Researcher: Which surface of the target does the binder cover?

Modeller: A largely hydrophobic patch of beta strands, edged with charged residues, on an S24 family peptidase from Desulfovibrionaceae. The 68-residue minibinder meets it with a short strand and its first and third helices. All structures and binding effects here are computed, not measured.

Researcher: The target sequence is RKGNPRDMVLMRVSGDSMEPEIMDNDIVLIDQGKRDVTPGRLYAIGFDEAIYLKRIDILPGKVILKSTNAAYPPVELDTRGDCEDAFRVIGRVLGCGREYK

The starting binder is DFHFFAIPFEELEEVYNSDPKEKEKKKKKLLKKVEKKNKNLSDEEKKKIKKEFEQHLKIFVKFWKKLQ

A model of the two together, with the target as the first chain:
């Protein structure tokens, strides 16, 4: 599915929550025009002044933010409250790039 | 810690597709734009940002080719 290049951004990953799928220091391509959540897809999430990569599951009355790394437990958010103040969907991750060393 | 480093795809695309004599000028302009997003940069932080920028350009080429 095509994205609009004017909505796309490249960002460096810091951390290991999506290992082994996405590694620390990888560069990811994010489509900021795709903010509608598709369950199981990978998204960049804004939380305070930090950005996290998570898969998002939508369930009745809640959202589950999941990491690929099993050391990070899923985070459940109650969508009947005002969860927009807690986190923001920045965009969908379209791909991951890594420079060989 | 390092400020989060996000570069718009269109700006990288403009540099990549420029004529060779324009490319260096546009590349430096984009780097300065990225540096200005991060206030109070030390000389060492500027060197790190330039290295990060070069890596972003290399990875951008891989994405650009896949999207063609």
């Amino acid at each position: 599915r095509k994205g609009n290049p004017r909505d796309m951004v490249l960002m460096r990953v810091s951390g290991d929550s999506m290992e082994p799928e996405i590694m620390d220091n990888d560069i990811v391509l994010i489509d900021q025009g795709k903010r509608d959540v598709t369950p199981g897809r990978l998204y960049a999430i804004g939380f305070d002044e930090a950005i996290y990569l998570k898969r998002i599951d939508i369930l009745p009355g809640k959202v589950i933010l999941k990491s690929t790394n099993a050391a990070y437990p899923p985070v459940e958010l109650d969508t009947r409250g005002d969860c927009e103040d807690a986190f923001r969907v920045i965009g969908r991750v379209l791909g991951c790039g890594r420079e060989y060393k | 810690d390092f400020h989060f480093f996000a570069i718009p795809f269109e700006e990288l695309e403009e540099v990549y597709n420029s004529d060779p004599k324009e490319k260096e000028k546009k590349k430096k302009k984009l780097l300065k734009k990225v540096e200005k997003k991060n206030k109070n940069l030390s000389d060492e932080e500027k060197k790190k940002i330039k290295k990060e920028f070069e890596q972003h350009l290399k990875i951008f080429v891989k994405f650009w080719k896949k999207l063609q």

What does F9Q with F63L do?

Modeller: Predicted binding is far weaker. In the starting binder, Phe9 in the first helix covers target Pro5, Met8, Leu10 and Leu29, while Phe63 in the third lies against target Leu10, Val28, Leu29, Gly95 and Cys96. The mutant has no reliable pose. Losing aromatic bulk probably leaves the patch poorly filled, though either mutation could be responsible.

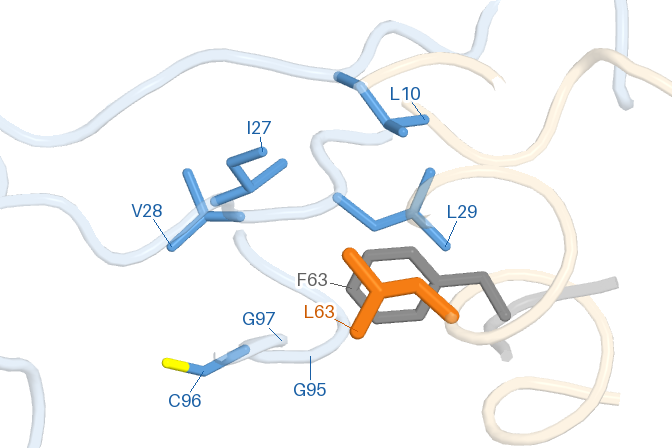
F63L, laid onto the earlier pose, with the old side chain gray, the new one orange and target residues, including Leu10, Leu29 and Cys96, blue. Only one of the repeated predictions is pictured each time, with dashes for its possible hydrogen bonds; the text counts only contacts that most of the models share.

Researcher: And E10K, in the first helix?

Modeller: Predicted affinity is about the same, so the starting design remains the incumbent. The side chain trades contact with target Arg6 for target Pro5, and its charge seems to matter little.

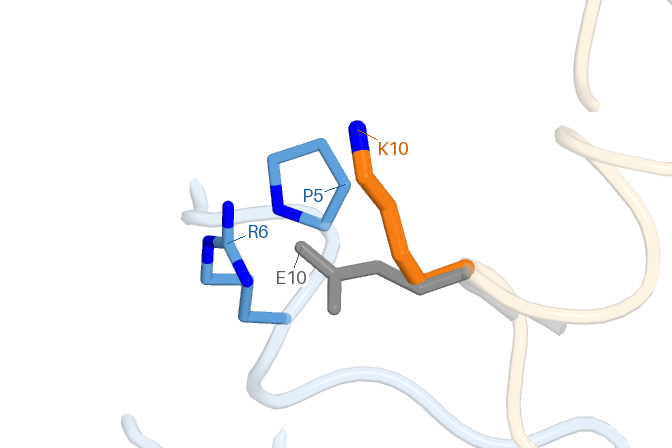
E10K beside target Pro5 and Arg6.

Researcher: What about F9Y?

Modeller: Predicted affinity increases, and this mutant becomes the incumbent. Tyrosine keeps the packing against target Pro5, Met8 and Leu10 and the backbone hydrogen bond to Met8, but loses target Leu29. Binder Phe4 also reaches target Arg12. The ring apparently still serves, though the contacts do not show why a hydroxyl helps.

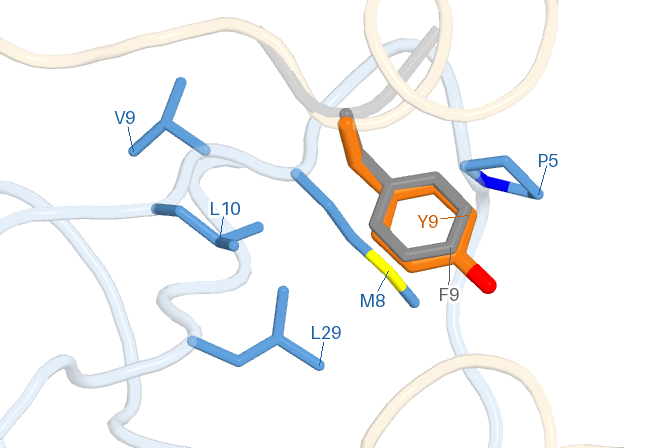
F9Y among target Pro5, Met8, Leu10 and Leu29.

Researcher: How does H56Y, in the third helix, fare?

Modeller: The modelled interaction gets stronger, and the mutation is kept. Histidine touches target Leu10 and Ile27; tyrosine adds target Met11 and a hydrogen bond to the backbone of target Arg12. Its longer reach and polar tip plausibly suit this strand, even though binder Phe4 loses its contact.

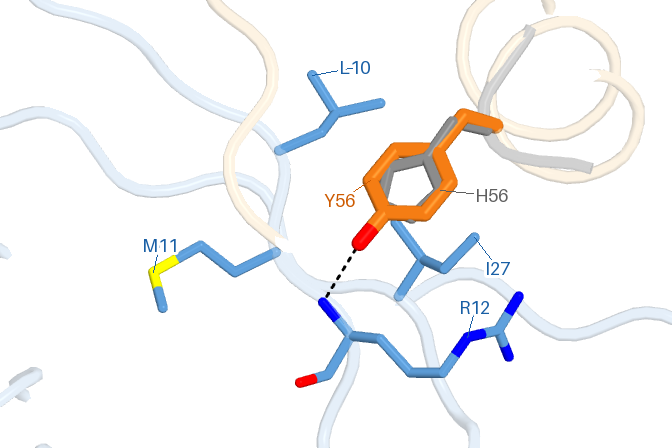
H56Y with target Leu10, Met11, Arg12 and Ile27.

Researcher: What happens with Y9Q?

Modeller: Predicted affinity decreases sharply, so Tyr9 stays in the binder. Its packing against target Pro5, Met8 and Leu10 gives way to no dependable pose. Glutamine could make the same backbone hydrogen bond, which suggests that the ring is what matters.

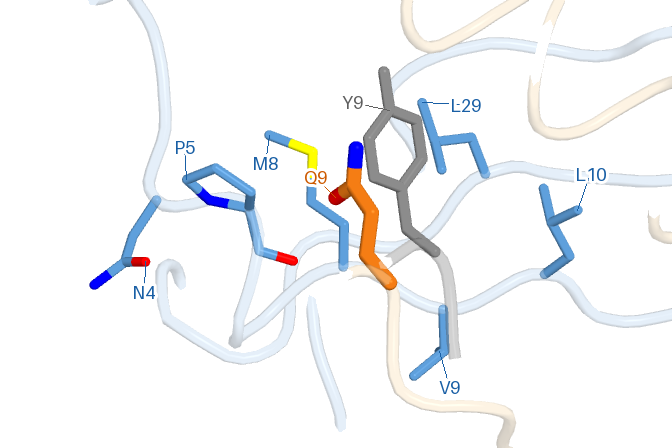
Y9Q near target Pro5, Met8 and Leu10.

Researcher: And P8G with L12D?

Modeller: The pair is computed to be highly unfavorable and is dropped. Pro8 in the binder's strand only grazes target Met8 and Val9, while Leu12 in its first helix rests on target Leu10. The mutant cannot be placed with confidence. Glycine may loosen the strand, and aspartate would put a charge against a hydrophobic side chain.

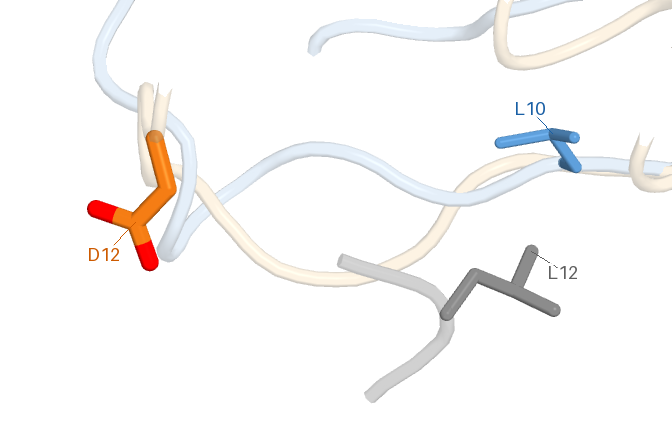
L12D, laid onto the earlier pose, beside target Leu10.

Researcher: What about K58L and F60D, both in the third helix?

Modeller: Predicted binding is weaker, and the incumbent stands. Binder Leu58 touches target Glu99 but cannot form lysine's salt bridge, and binder Asp60 loses phenylalanine's faint contact with target Leu10. Binder Leu12, Tyr56 and Ile59 each lose some packing, although binder Phe2 gains contacts. The missing salt bridge or a disturbed binder core could explain it.

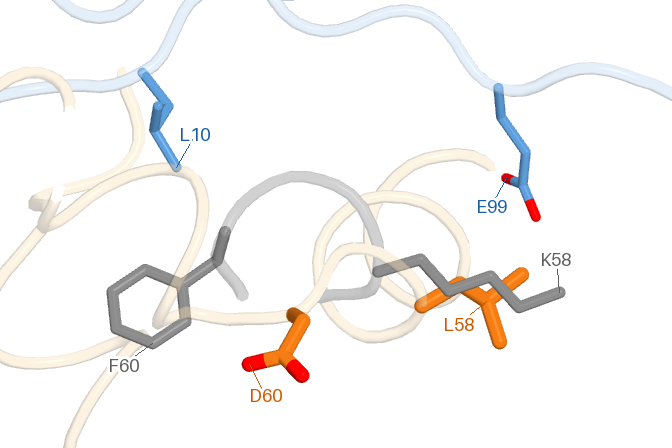
K58L and F60D with target Leu10 and Glu99.

Researcher: How do E10W and F63Y do together?

Modeller: Predicted affinity is much lower, and neither is kept. Binder Glu10 sits by target Pro5 and Arg6, and binder Phe63 in the middle of the hydrophobic patch; the mutant has no convincing pose. Burying a hydroxyl there could be costly, but the tryptophan may contribute too.

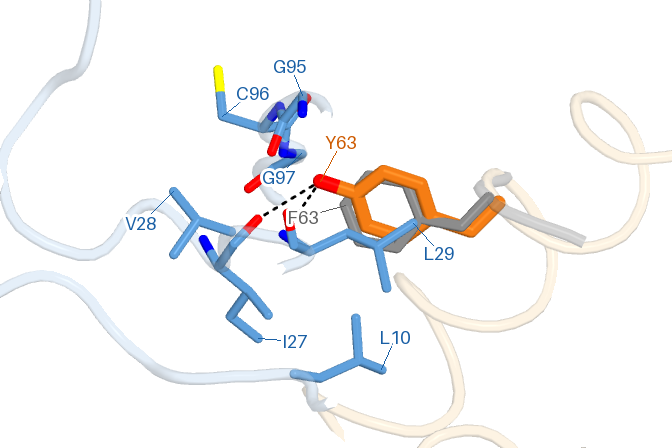
F63Y among target Leu10, Ile27, Leu29 and Cys96.

Researcher: What comes of A6I with E52S?

Modeller: Predicted binding is stronger, and both enter the incumbent. On the binder's strand, alanine touches only target Met11, whereas isoleucine also reaches target Val9, and its branched shape generally suits strands. In the third helix, serine replaces glutamate's salt bridge to target Arg12 with side-chain and backbone hydrogen bonds. Binder Gln55 gains a hydrogen bond to target Glu99. Neither mutation can take the credit alone.

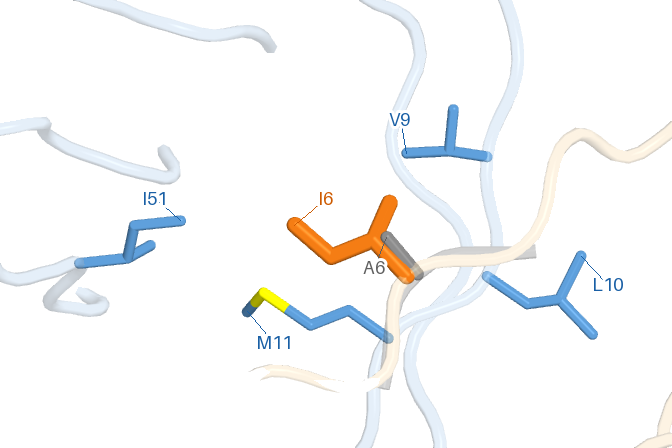
A6I with target Val9, Leu10, Met11 and Ile51.

Researcher: And I6M, I7K, L12F and Y56W at once?

Modeller: The modelled interaction gets far weaker, so the incumbent is unchanged. These positions all grip the target strand from Val9 to Arg12, with binder Ile7 pairing backbone to backbone with target Leu10. No trustworthy pose remains. Larger rings might crowd the strand, and tryptophan lacks tyrosine's hydroxyl, but the causes are entangled.

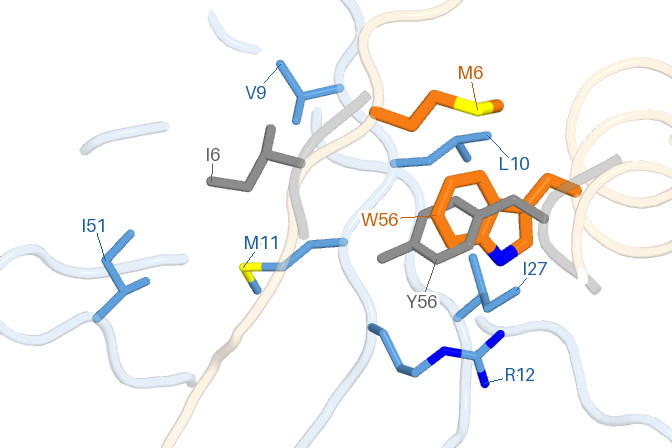
Y56W and I6M with target Val9, Leu10, Met11 and Arg12.

Researcher: What of Y9F, L12H, Q55W and L67F?

Modeller: Predicted affinity decreases greatly, and the set is discarded. In the incumbent, Tyr9, Leu12 and Leu67 between them cover target Met8 and Leu10, and binder Gln55 hydrogen-bonds to target Arg12 and Glu99. The mutant's placement is uncertain. Since the starting binder docks with Phe9, the other mutations are likelier causes of so large a loss.

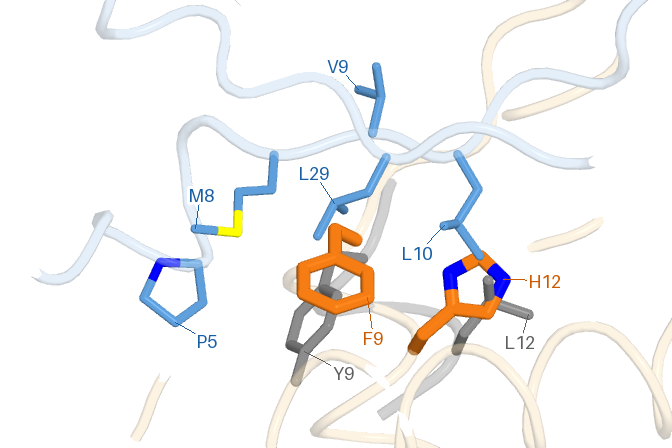
Y9F and L12H near target Pro5, Met8 and Leu10.

Researcher: How about Y56H, I59F, F63Y and L67F?

Modeller: Predicted binding is much weaker, and none carries forward. These third-helix positions cover the target from Met8 and Leu10 across Ile27 to Glu99, and the mutant finds no reliable fit. It undoes the favorable H56Y and enlarges three side chains, which may overfill the interface.

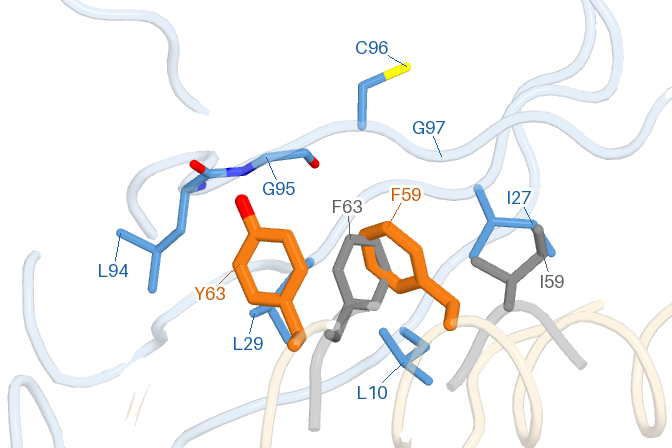
F63Y and I59F with target Leu10, Ile27, Leu29 and Gly97.

Researcher: What do H3G, K36G, K58R and I59V do?

Modeller: Predicted affinity is higher, making this the incumbent. In the binder's opening loop, Gly3 makes a backbone hydrogen bond to target Arg12, where histidine has no lasting contact. Binder Arg58 keeps the salt bridge to target Glu99 and adds packing. The smaller binder Val59 retains target Ile27 and Gly97 but releases Arg98 and Glu99. Position 36, in the second helix, makes no steady contact either way. Binder Phe4 also gains target Met11, and binder Gln55 trades its hydrogen bond to target Glu99 for one to the backbone of target Asn25. The binder may be settling more snugly, but no single mutation is isolated.

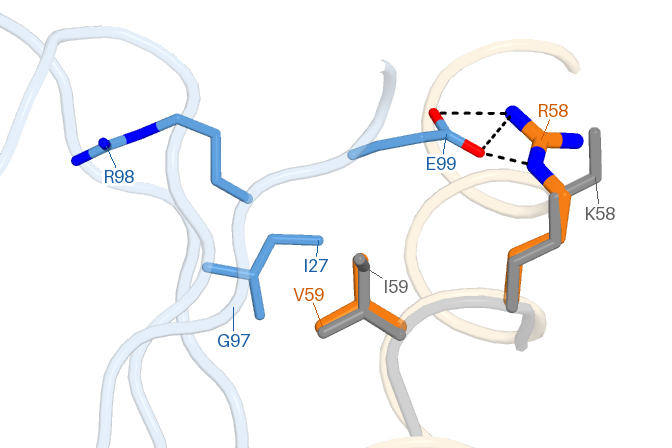
I59V and K58R with target Ile27, Gly97, Arg98 and Glu99.

Researcher: And Q55S, Y56M, R58M and Q68N?

Modeller: That combination is computed to be unfavorable and is not kept. The methionines preserve much of the packing but lose the hydrogen bond to the backbone of target Arg12 and the salt bridge to target Glu99. Serine still bonds to target Arg12 but no longer reaches target Asn25, while the binder's terminal residue contributes little either way. Lost polar contacts are a plausible cause.

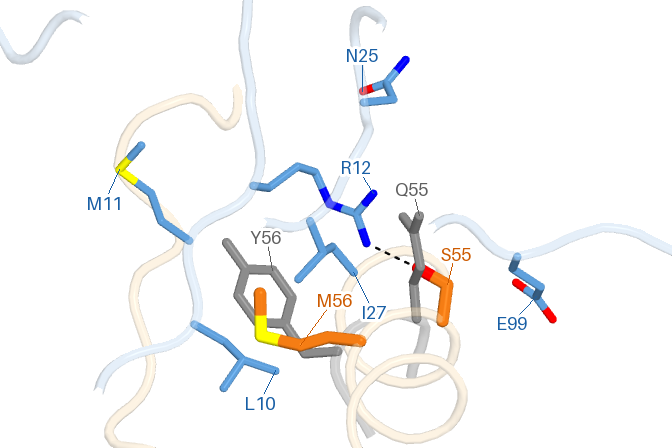
Y56M and Q55S with target Arg12, Asn25, Ile27 and Glu99.

Researcher: What does F4Y, in the opening loop, do?

Modeller: Predicted affinity is essentially unchanged, so the binder keeps Phe4. Tyrosine leaves target Met11 for target Arg12 and Ser14, and binder Asp1 gains contacts, while binder Gly3 and Gln55 each lose a hydrogen bond. Gains and losses may cancel.

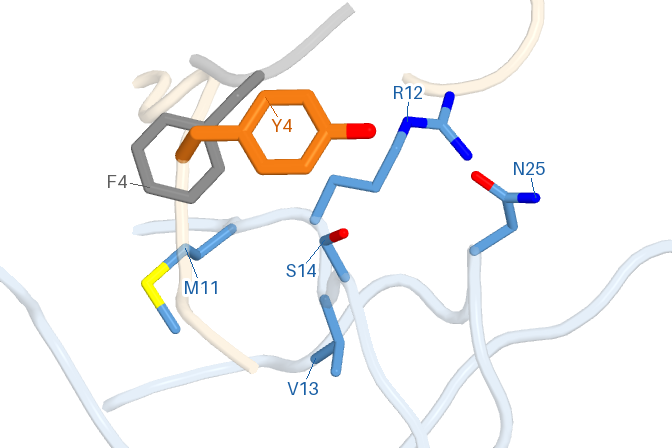
F4Y near target Met11, Arg12 and Ser14.

Researcher: And E10S?

Modeller: Predicted binding holds level, and the incumbent stays. Glutamate lies against target Pro5 and Arg6, whereas serine just brushes Pro5. As with E10K, these edge contacts appear to count for little.

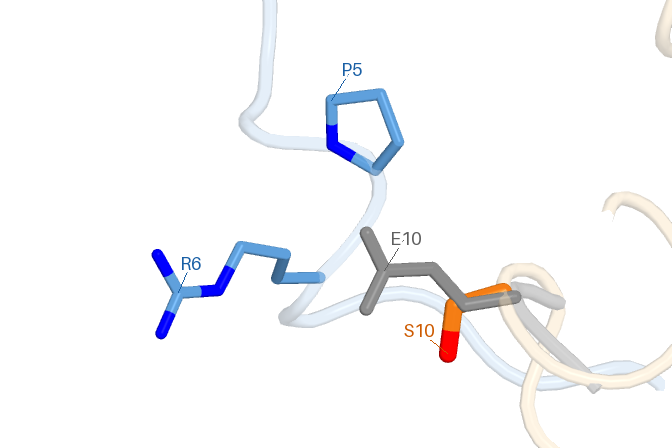
E10S beside target Pro5 and Arg6.

Researcher: Which design is best overall?

Modeller: The incumbent carrying H3G, A6I, F9Y, K36G, E52S, H56Y, K58R and I59V. Its predicted affinity is far higher than the starting binder's, and its interface is modelled with confidence.

Its sequence is DFGFFIIPYEELEEVYNSDPKEKEKKKKKLLKKVEGKNKNLSDEEKKKIKKSFEQYLRVFVKFWKKLQ

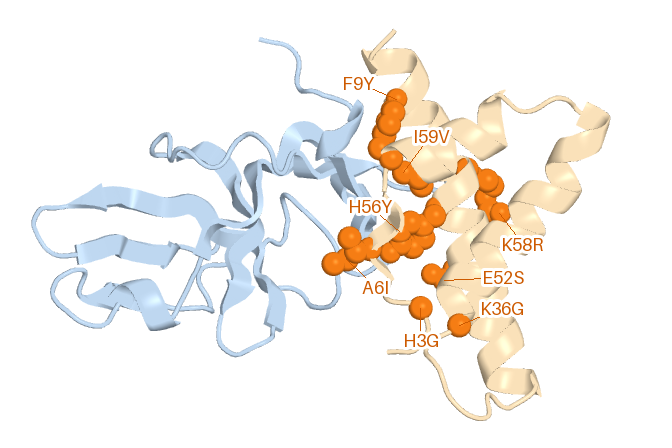
The final complex, with the target pale blue, the binder pale orange and the side chains that differ from the start as orange spheres.

Researcher: What does this target want from a binder?

Modeller: The predictions favor a strand paired with the target's backbone and well-fitted hydrophobic cover around target Leu10. On the binder, the clearest preferences are an aromatic ring at position 9, tyrosine over phenylalanine, and tyrosine over histidine at 56. Evidence from combined mutations supports Ile6, Leu12, Phe63 and a compact aliphatic residue at 59.

At the rim, they favor polar partners: binder Ser52 and Gln55 for target Arg12, and a positive side chain at binder position 58 for target Glu99, again judging from combinations. Binder position 10 tolerates glutamate, lysine or serine. The predictions argue against glutamine at 9 and, less certainly, against polar or aromatic residues at 12, replacing binder Phe63, or crowding the third helix with larger rings.